# Mutating a minibinder against a Niveibacterium thioesterase

The binder covered an exposed strand of this Niveibacterium thioesterase, along with the neighboring helical surface and N-terminal loop.

Target sequence: MSQAFSGEAAWLLDQVESALGALRAAVAPDCLRLGDAQIQIERSLPRGGDVEHHWTISESGRAGLRVAAYLAERNDPRPAVRISLTYVISDPLSGKPSLLDAERLARLNSLRA

Starting 78-residue binder: MSLDELYKKAKEEVVEIVENSDKPRKDLEELVKRLSKETGYKFYLEQGPYADGDYKLVIIDVEEKGKKSIFLFFIPVN

Modelled complex:
Amino acid sequence: MSQAFSGEAAWLLDQVESALGALRAAVAPDCLRLGDAQIQIERSLPRGGDVEHHWTISESGRAGLRVAAYLAERNDPRPAVRISLTYVISDPLSGKPSLLDAERLARLNSLRA
Amino acid sequence: MSLDELYKKAKEEVVEIVENSDKPRKDLEELVKRLSKETGYKFYLEQGPYADGDYKLVIIDVEEKGKKSIFLFFIPVN
């Protein structure tokens, strides 16, 4: 699978997205489709080193959500990279935007605390 | 203009083109050229697969005072 953008940006996104299992579970069977990302790099992160990630849901609704995250080295807790993500809820069969029902929205909102 | 303001403005212009243009590829190419010239930052338009199909990816790579910001907009082209 080839990447269309820089290897650093792709790797940083992979680090954050790999940590979002609870979000993906909360919206299942619909998917989270990444609509946009803003990445702010304060310091480089080593590709081979342990990277700690922290994320929160900064906005949520029936049609989508935003994630605010940061990445840090295990031995340096200061955020090295800050990442904002906007996701659209999408139907896995059609790929078109869809809306969460009340129960899934409640599950998503319970993750914001 | 701050980088956060630039990001919001760029996002608004990308969304308008995607939703309203009859030639979105051409308009996005012109947008990245204009913003690059106006701001002095490097704006790029790349195309390729990502996740759920073929997407046009707008990559805006901004570096200012030793800090690097990357804006990514994933645009379906279907």

All structures and mutation effects here were inferred from computer predictions, not measured. Initially, the binder's third strand paired with the target's backbone at Gly35, Ala37, Ile39 and Ile41, while its first helix reached target Asp36 and Gln38. Each mutant was built on the baseline, the best design so far, and only improvements were carried forward.

## The paired strands and their flanks

Relative to the starting binder, phenylalanine in place of Glu46 plus lysine in place of Phe73 greatly weakened the predicted association. Glu46 had grazed target Ala4 and Phe5, and Phe73 had rested on target Asp36. The mutant had no reliable docked arrangement, so neither mutation could be singled out.

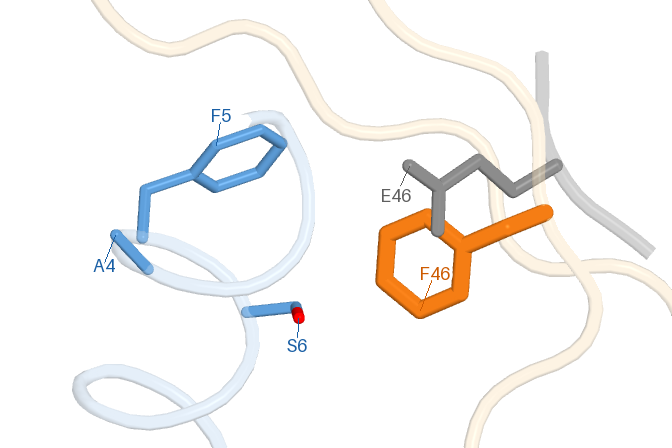
Phenylalanine in place of Glu46 near target Ala4, Phe5 and Ser6, with the old side chain gray, the new one orange and target residues blue. Throughout, dashed lines are the polar contacts of just the one model drawn; some don't hold up in repeat predictions, and the text doesn't count them.

The mutant with phenylalanine in place of Tyr7 and tyrosine in place of Pro76 was predicted to bind more tightly, and became the baseline. Helix position 7 traded a hydrogen bond to target Asp36 and packing on Gln38 for packing on Asp36. In the loop, where proline had made no steady contact, Tyr76 lay against target Arg33 and hydrogen-bonded to the Leu34 backbone, plausibly securing that end of the strand.

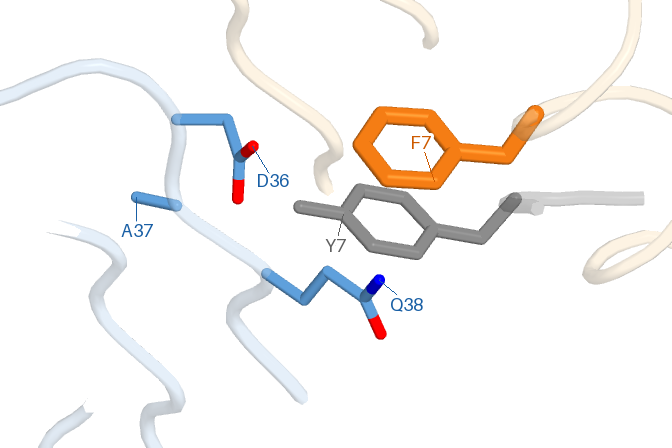
Phenylalanine in place of Tyr7, beside target Asp36, Ala37 and Gln38.

Honestly, glutamate in place of Ser69 looked like an improvement in the model, and it joined the baseline. Serine had hardly reached target Ile39 and Gln40. The longer glutamate packed on Gln40 and hydrogen-bonded to both Gln38 and Gln40, whose amides make natural partners for a carboxylate.

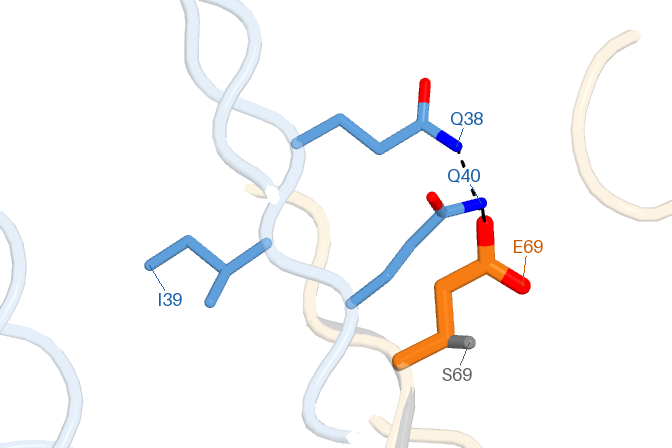
Glutamate in place of Ser69, opposite target Gln38, Ile39 and Gln40.

With tyrosine in place of Lys67 and aspartate in place of Tyr76, the result was a large predicted loss of binding. Tyr67 packed on target Gln40 and Glu42 but could not replace lysine's salt bridge to Glu42. Asp76 lost tyrosine's hold on target Arg33 and Leu34, despite a charge that might have suited arginine.

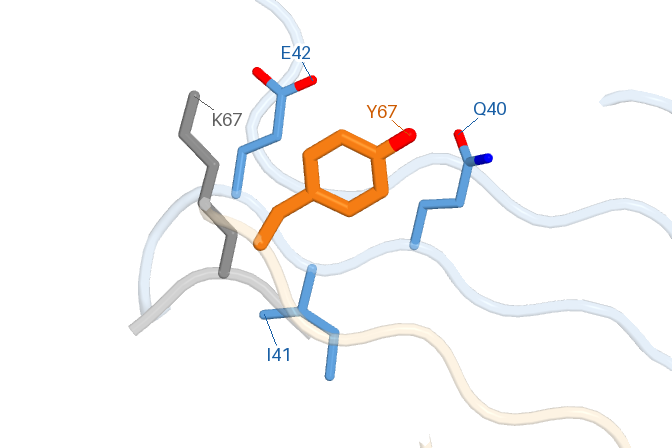
Tyrosine in place of Lys67, near target Gln40, Ile41 and Glu42.

Restoring tyrosine in place of Phe7 and proline in place of Tyr76 sharply weakened the modelled association. Tyr7 regained its hydrogen bond to target Asp36, but Pro76 only brushed Arg33, and binder Lys11 again sat near the like-charged target Arg66. Glu69 evidently did not make up for losing that pair.

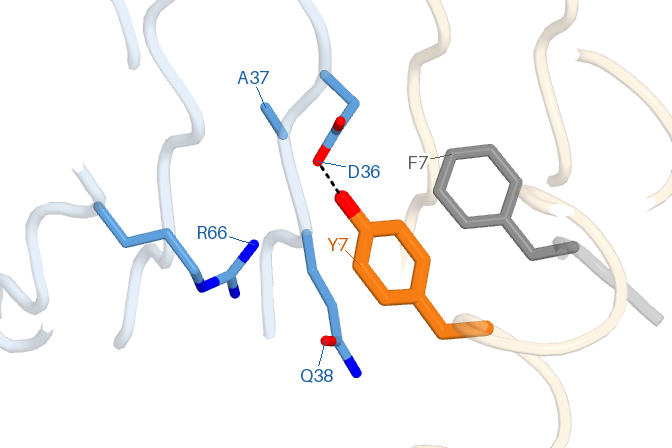
Tyrosine in place of Phe7, with target Asp36, Ala37, Gln38 and Arg66.

The variant with leucine in place of Lys68 was expected to bind far less tightly. Lysine had packed on target Phe5 and Ile41, paired backbones with Ile41 and formed a salt bridge to Glu8. Leucine offers hydrocarbon but no charge, which may explain why no convincing complex emerged.

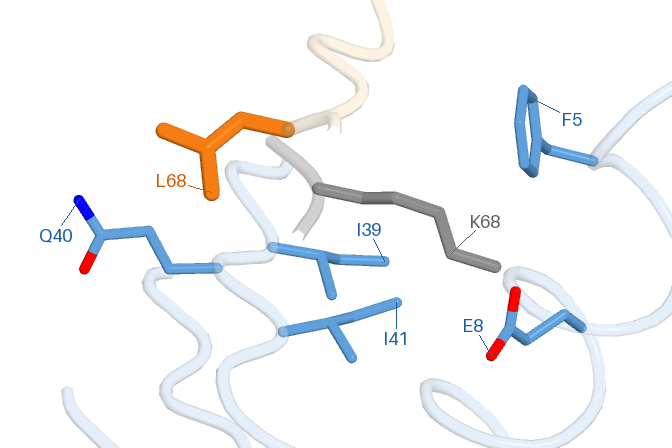
Leucine in place of Lys68, laid onto the earlier pose beside target Phe5, Glu8, Ile39, Gln40 and Ile41.

Asparagine in place of Glu46 with tyrosine in place of Lys67 looked like a big step backward in the prediction. Glu46 had been resting on target Ser6, and Lys67 had bridged to target Glu42. The mutant's placement was too uncertain to read new contacts.

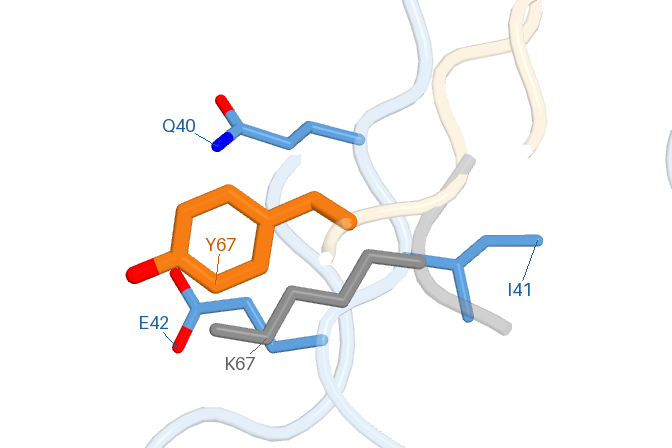
Tyrosine in place of Lys67, shown with target Gln40, Ile41 and Glu42.

Putting tyrosine in place of Glu69 brought a predicted loss of binding. The ring still packed on target Gln40, but the hydrogen bonds to Gln38 and Gln40 disappeared, suggesting that bulk alone was a poor substitute for the carboxylate.

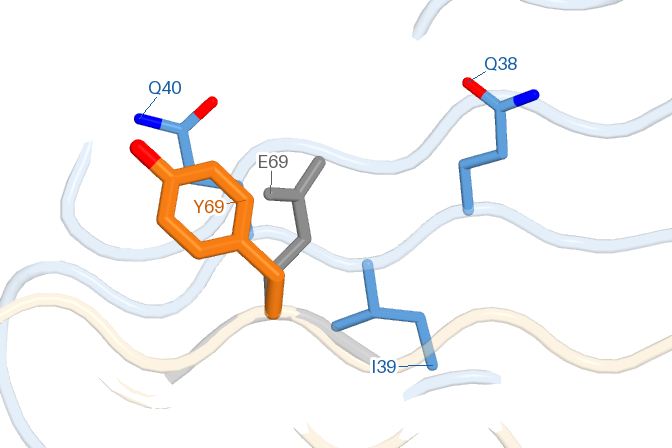
Tyrosine in place of Glu69, opposite target Gln38, Ile39 and Gln40.

## The binder's sheet and the target's N-terminal loop

Relative to the baseline, isoleucine in place of Tyr55 greatly weakened the computed association. Neither side chain, on the second strand, touched the target steadily. Target Phe5 moved from binder Ile60 and Lys68 to Glu46 and Leu72, but the contacts did not really explain the drop.

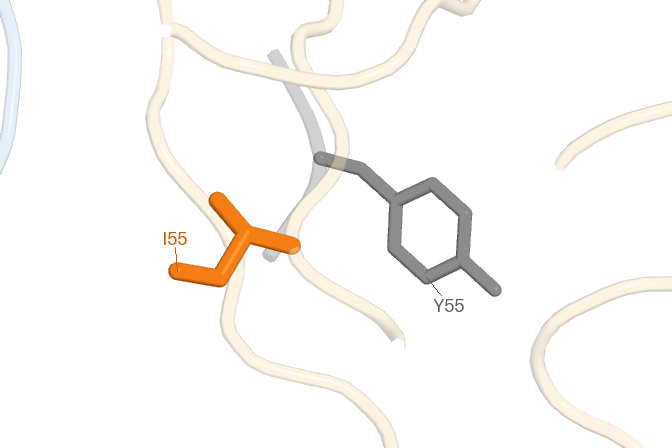
Isoleucine in place of Tyr55, with the old binder laid onto the new pose and no target residue close enough to draw.

The mutant with tyrosine in place of Phe71, phenylalanine in place of Leu72 and leucine in place of Tyr76 was predicted to bind much less tightly. Tyr71 added a hydrogen bond to target Gln38, and Phe72 reached beyond Ala37 and Ile39 to Phe5 and Leu13. However, Leu76 lost the contacts with target Arg33 and Leu34, and the binder shifted. Extra contacts along the strand did not guarantee a better fit.

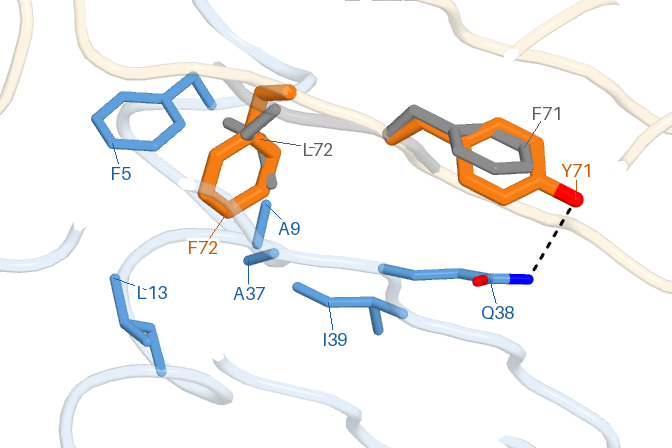
Phenylalanine in place of Leu72 and tyrosine in place of Phe71, among target Phe5, Ala9, Leu13, Ala37, Gln38 and Ile39.

Tryptophan in place of Ile60, glutamine in place of Glu69 and asparagine in place of Phe73 together looked like a major setback in the model. Ile60 had packed on target Phe5, Glu69 had bonded to Gln38 and Gln40, and Phe73 had skimmed Gly35 and Asp36. No dependable binding mode remained to show which mutation mattered.

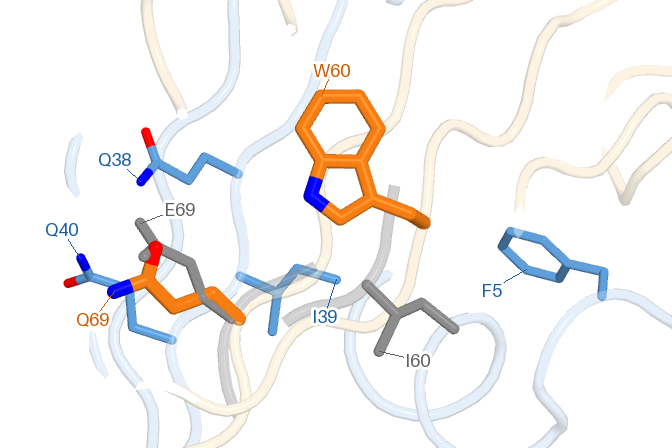
Glutamine in place of Glu69 and tryptophan in place of Ile60, near target Phe5, Gln38, Ile39 and Gln40.

With lysine in place of Glu46, the result was a large predicted loss of binding. This first-strand position went from packing on target Ser6 to scarcely meeting it, and target Phe5 switched to binder Tyr44 and Ile59. The charge reversal may have changed how the loop settled.

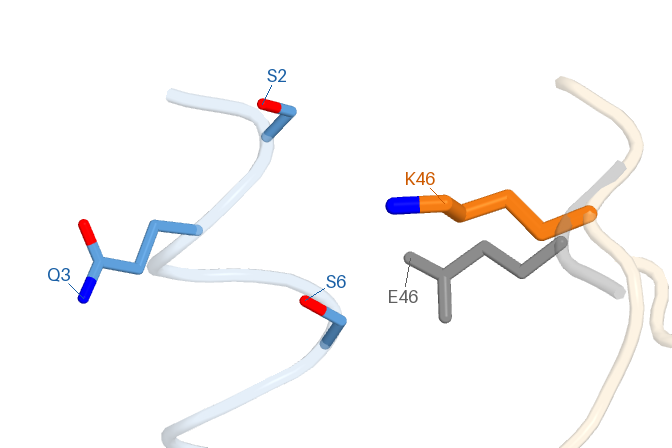
Lysine in place of Glu46, near target Ser2, Gln3 and Ser6.

## Along the third strand

Asparagine in place of Phe71 greatly weakened the predicted association. It exchanged packing on target Gln38 for a hydrogen bond, while the binder shifted and its Phe7 left target Asp36. Nonpolar contact here probably mattered more than another polar bond.

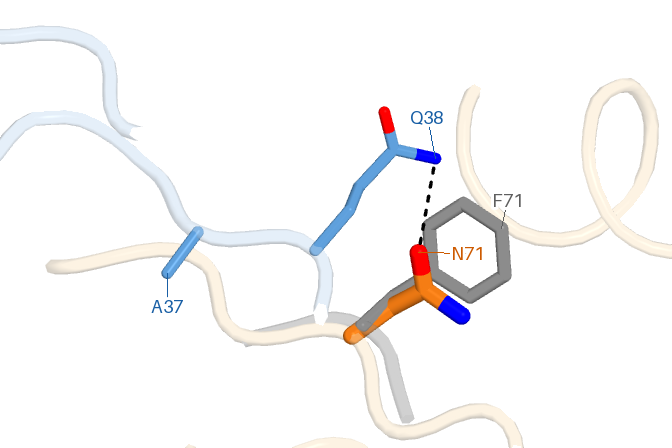
Asparagine in place of Phe71, beside target Ala37 and Gln38.

The variant restoring serine in place of Glu69 and proline in place of Tyr76 was expected to bind less tightly. It lost the hydrogen bonds to target Gln38, Gln40 and the Leu34 backbone, and both smaller residues made only glancing contact. Phe7 alone could not match the baseline.

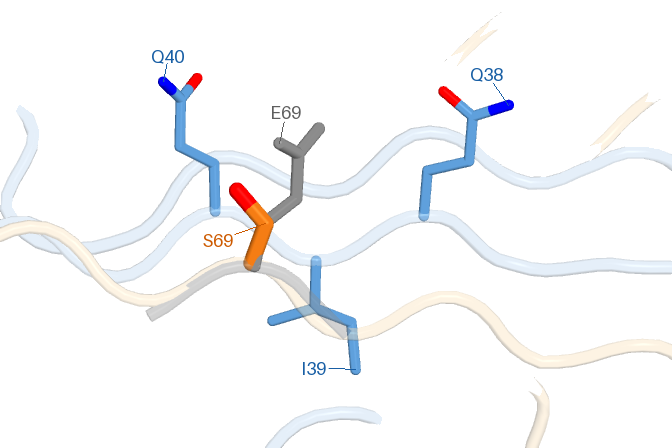
Serine in place of Glu69, opposite target Gln38, Ile39 and Gln40.

Leucine in place of Phe71, valine in place of Leu72 and leucine in place of Phe73 looked like a modelled improvement, and all three entered the baseline. Leu71 kept the packing on target Gln38. Val72 preserved backbone pairing with Ala37 but packed on Phe5 instead of Ala37 and Ile39, while position 73 still only skimmed Gly35 and Asp36. Binder Glu46 and Lys56 also met target Phe5, although Glu69 lost its hydrogen bond to Gln40. The smaller nonpolar side chains may collectively have let the loop settle better.

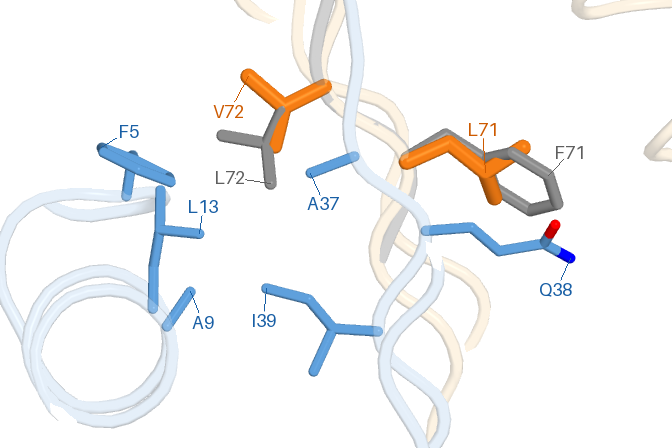
Valine in place of Leu72 and leucine in place of Phe71, among target Phe5, Ala9, Leu13, Ala37, Gln38 and Ile39.

With isoleucine in place of Tyr55, glycine in place of Leu57 and alanine in place of Phe74, the result was a predicted loss of binding. Positions 55 and 57, previously without steady contacts, now touched target Ala4, the glycine only lightly. Ala74 kept its backbone bond to Gly35 and met Phe5, but lost the ring's packing on Leu34, Gly35 and Asp36. The binder shifted, perhaps because so much bulk was removed.

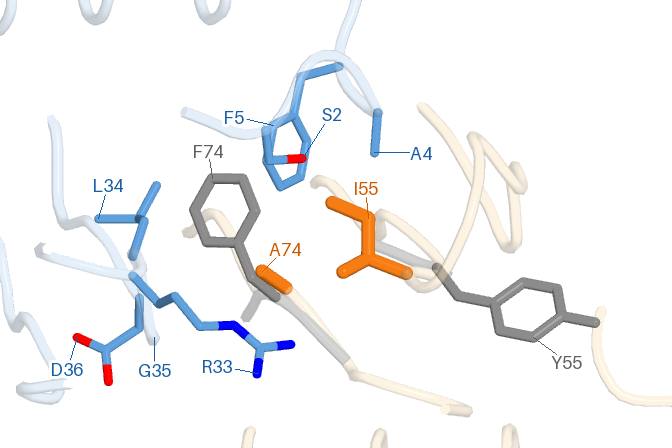
Alanine in place of Phe74 and isoleucine in place of Tyr55, with target Ser2, Ala4, Phe5, Arg33, Leu34, Gly35 and Asp36.

## What this surface wanted

The best design carried Phe7, Glu69, Leu71, Val72, Leu73 and Tyr76. It had a confidently modelled interface and was predicted to bind far better than the start.

Final binder: MSLDELFKKAKEEVVEIVENSDKPRKDLEELVKRLSKETGYKFYLEQGPYADGDYKLVIIDVEEKGKKEILVLFIYVN

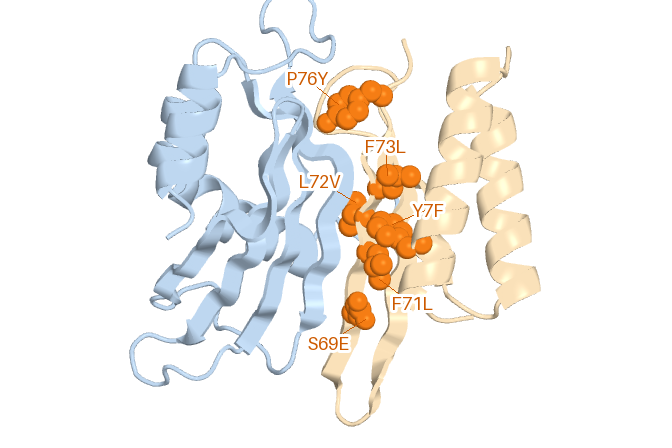
The whole final complex, target pale blue and binder pale orange, with side chains that differ from the start as orange spheres.

The predictions favored backbone pairing through binder positions 68, 70, 72 and 74, with lysines at 67 and 68 facing target Glu42 and Glu8. They favored glutamate at 69 beside the target's glutamines, glutamate at 46 against its N-terminal loop, and modest nonpolar side chains at 71 to 73. Phe74 covered target Leu34 to Asp36, and Tyr76, introduced together with Phe7, reached Arg33 and Leu34.

The clearest things to avoid were leucine at 68, lysine at 46, asparagine at 71, tyrosine at 69 and isoleucine at 55, each unfavorable on its own. Every mutant that gave up Lys67, Phe74 or Tyr76 also fared worse in the predictions, though always alongside other mutations.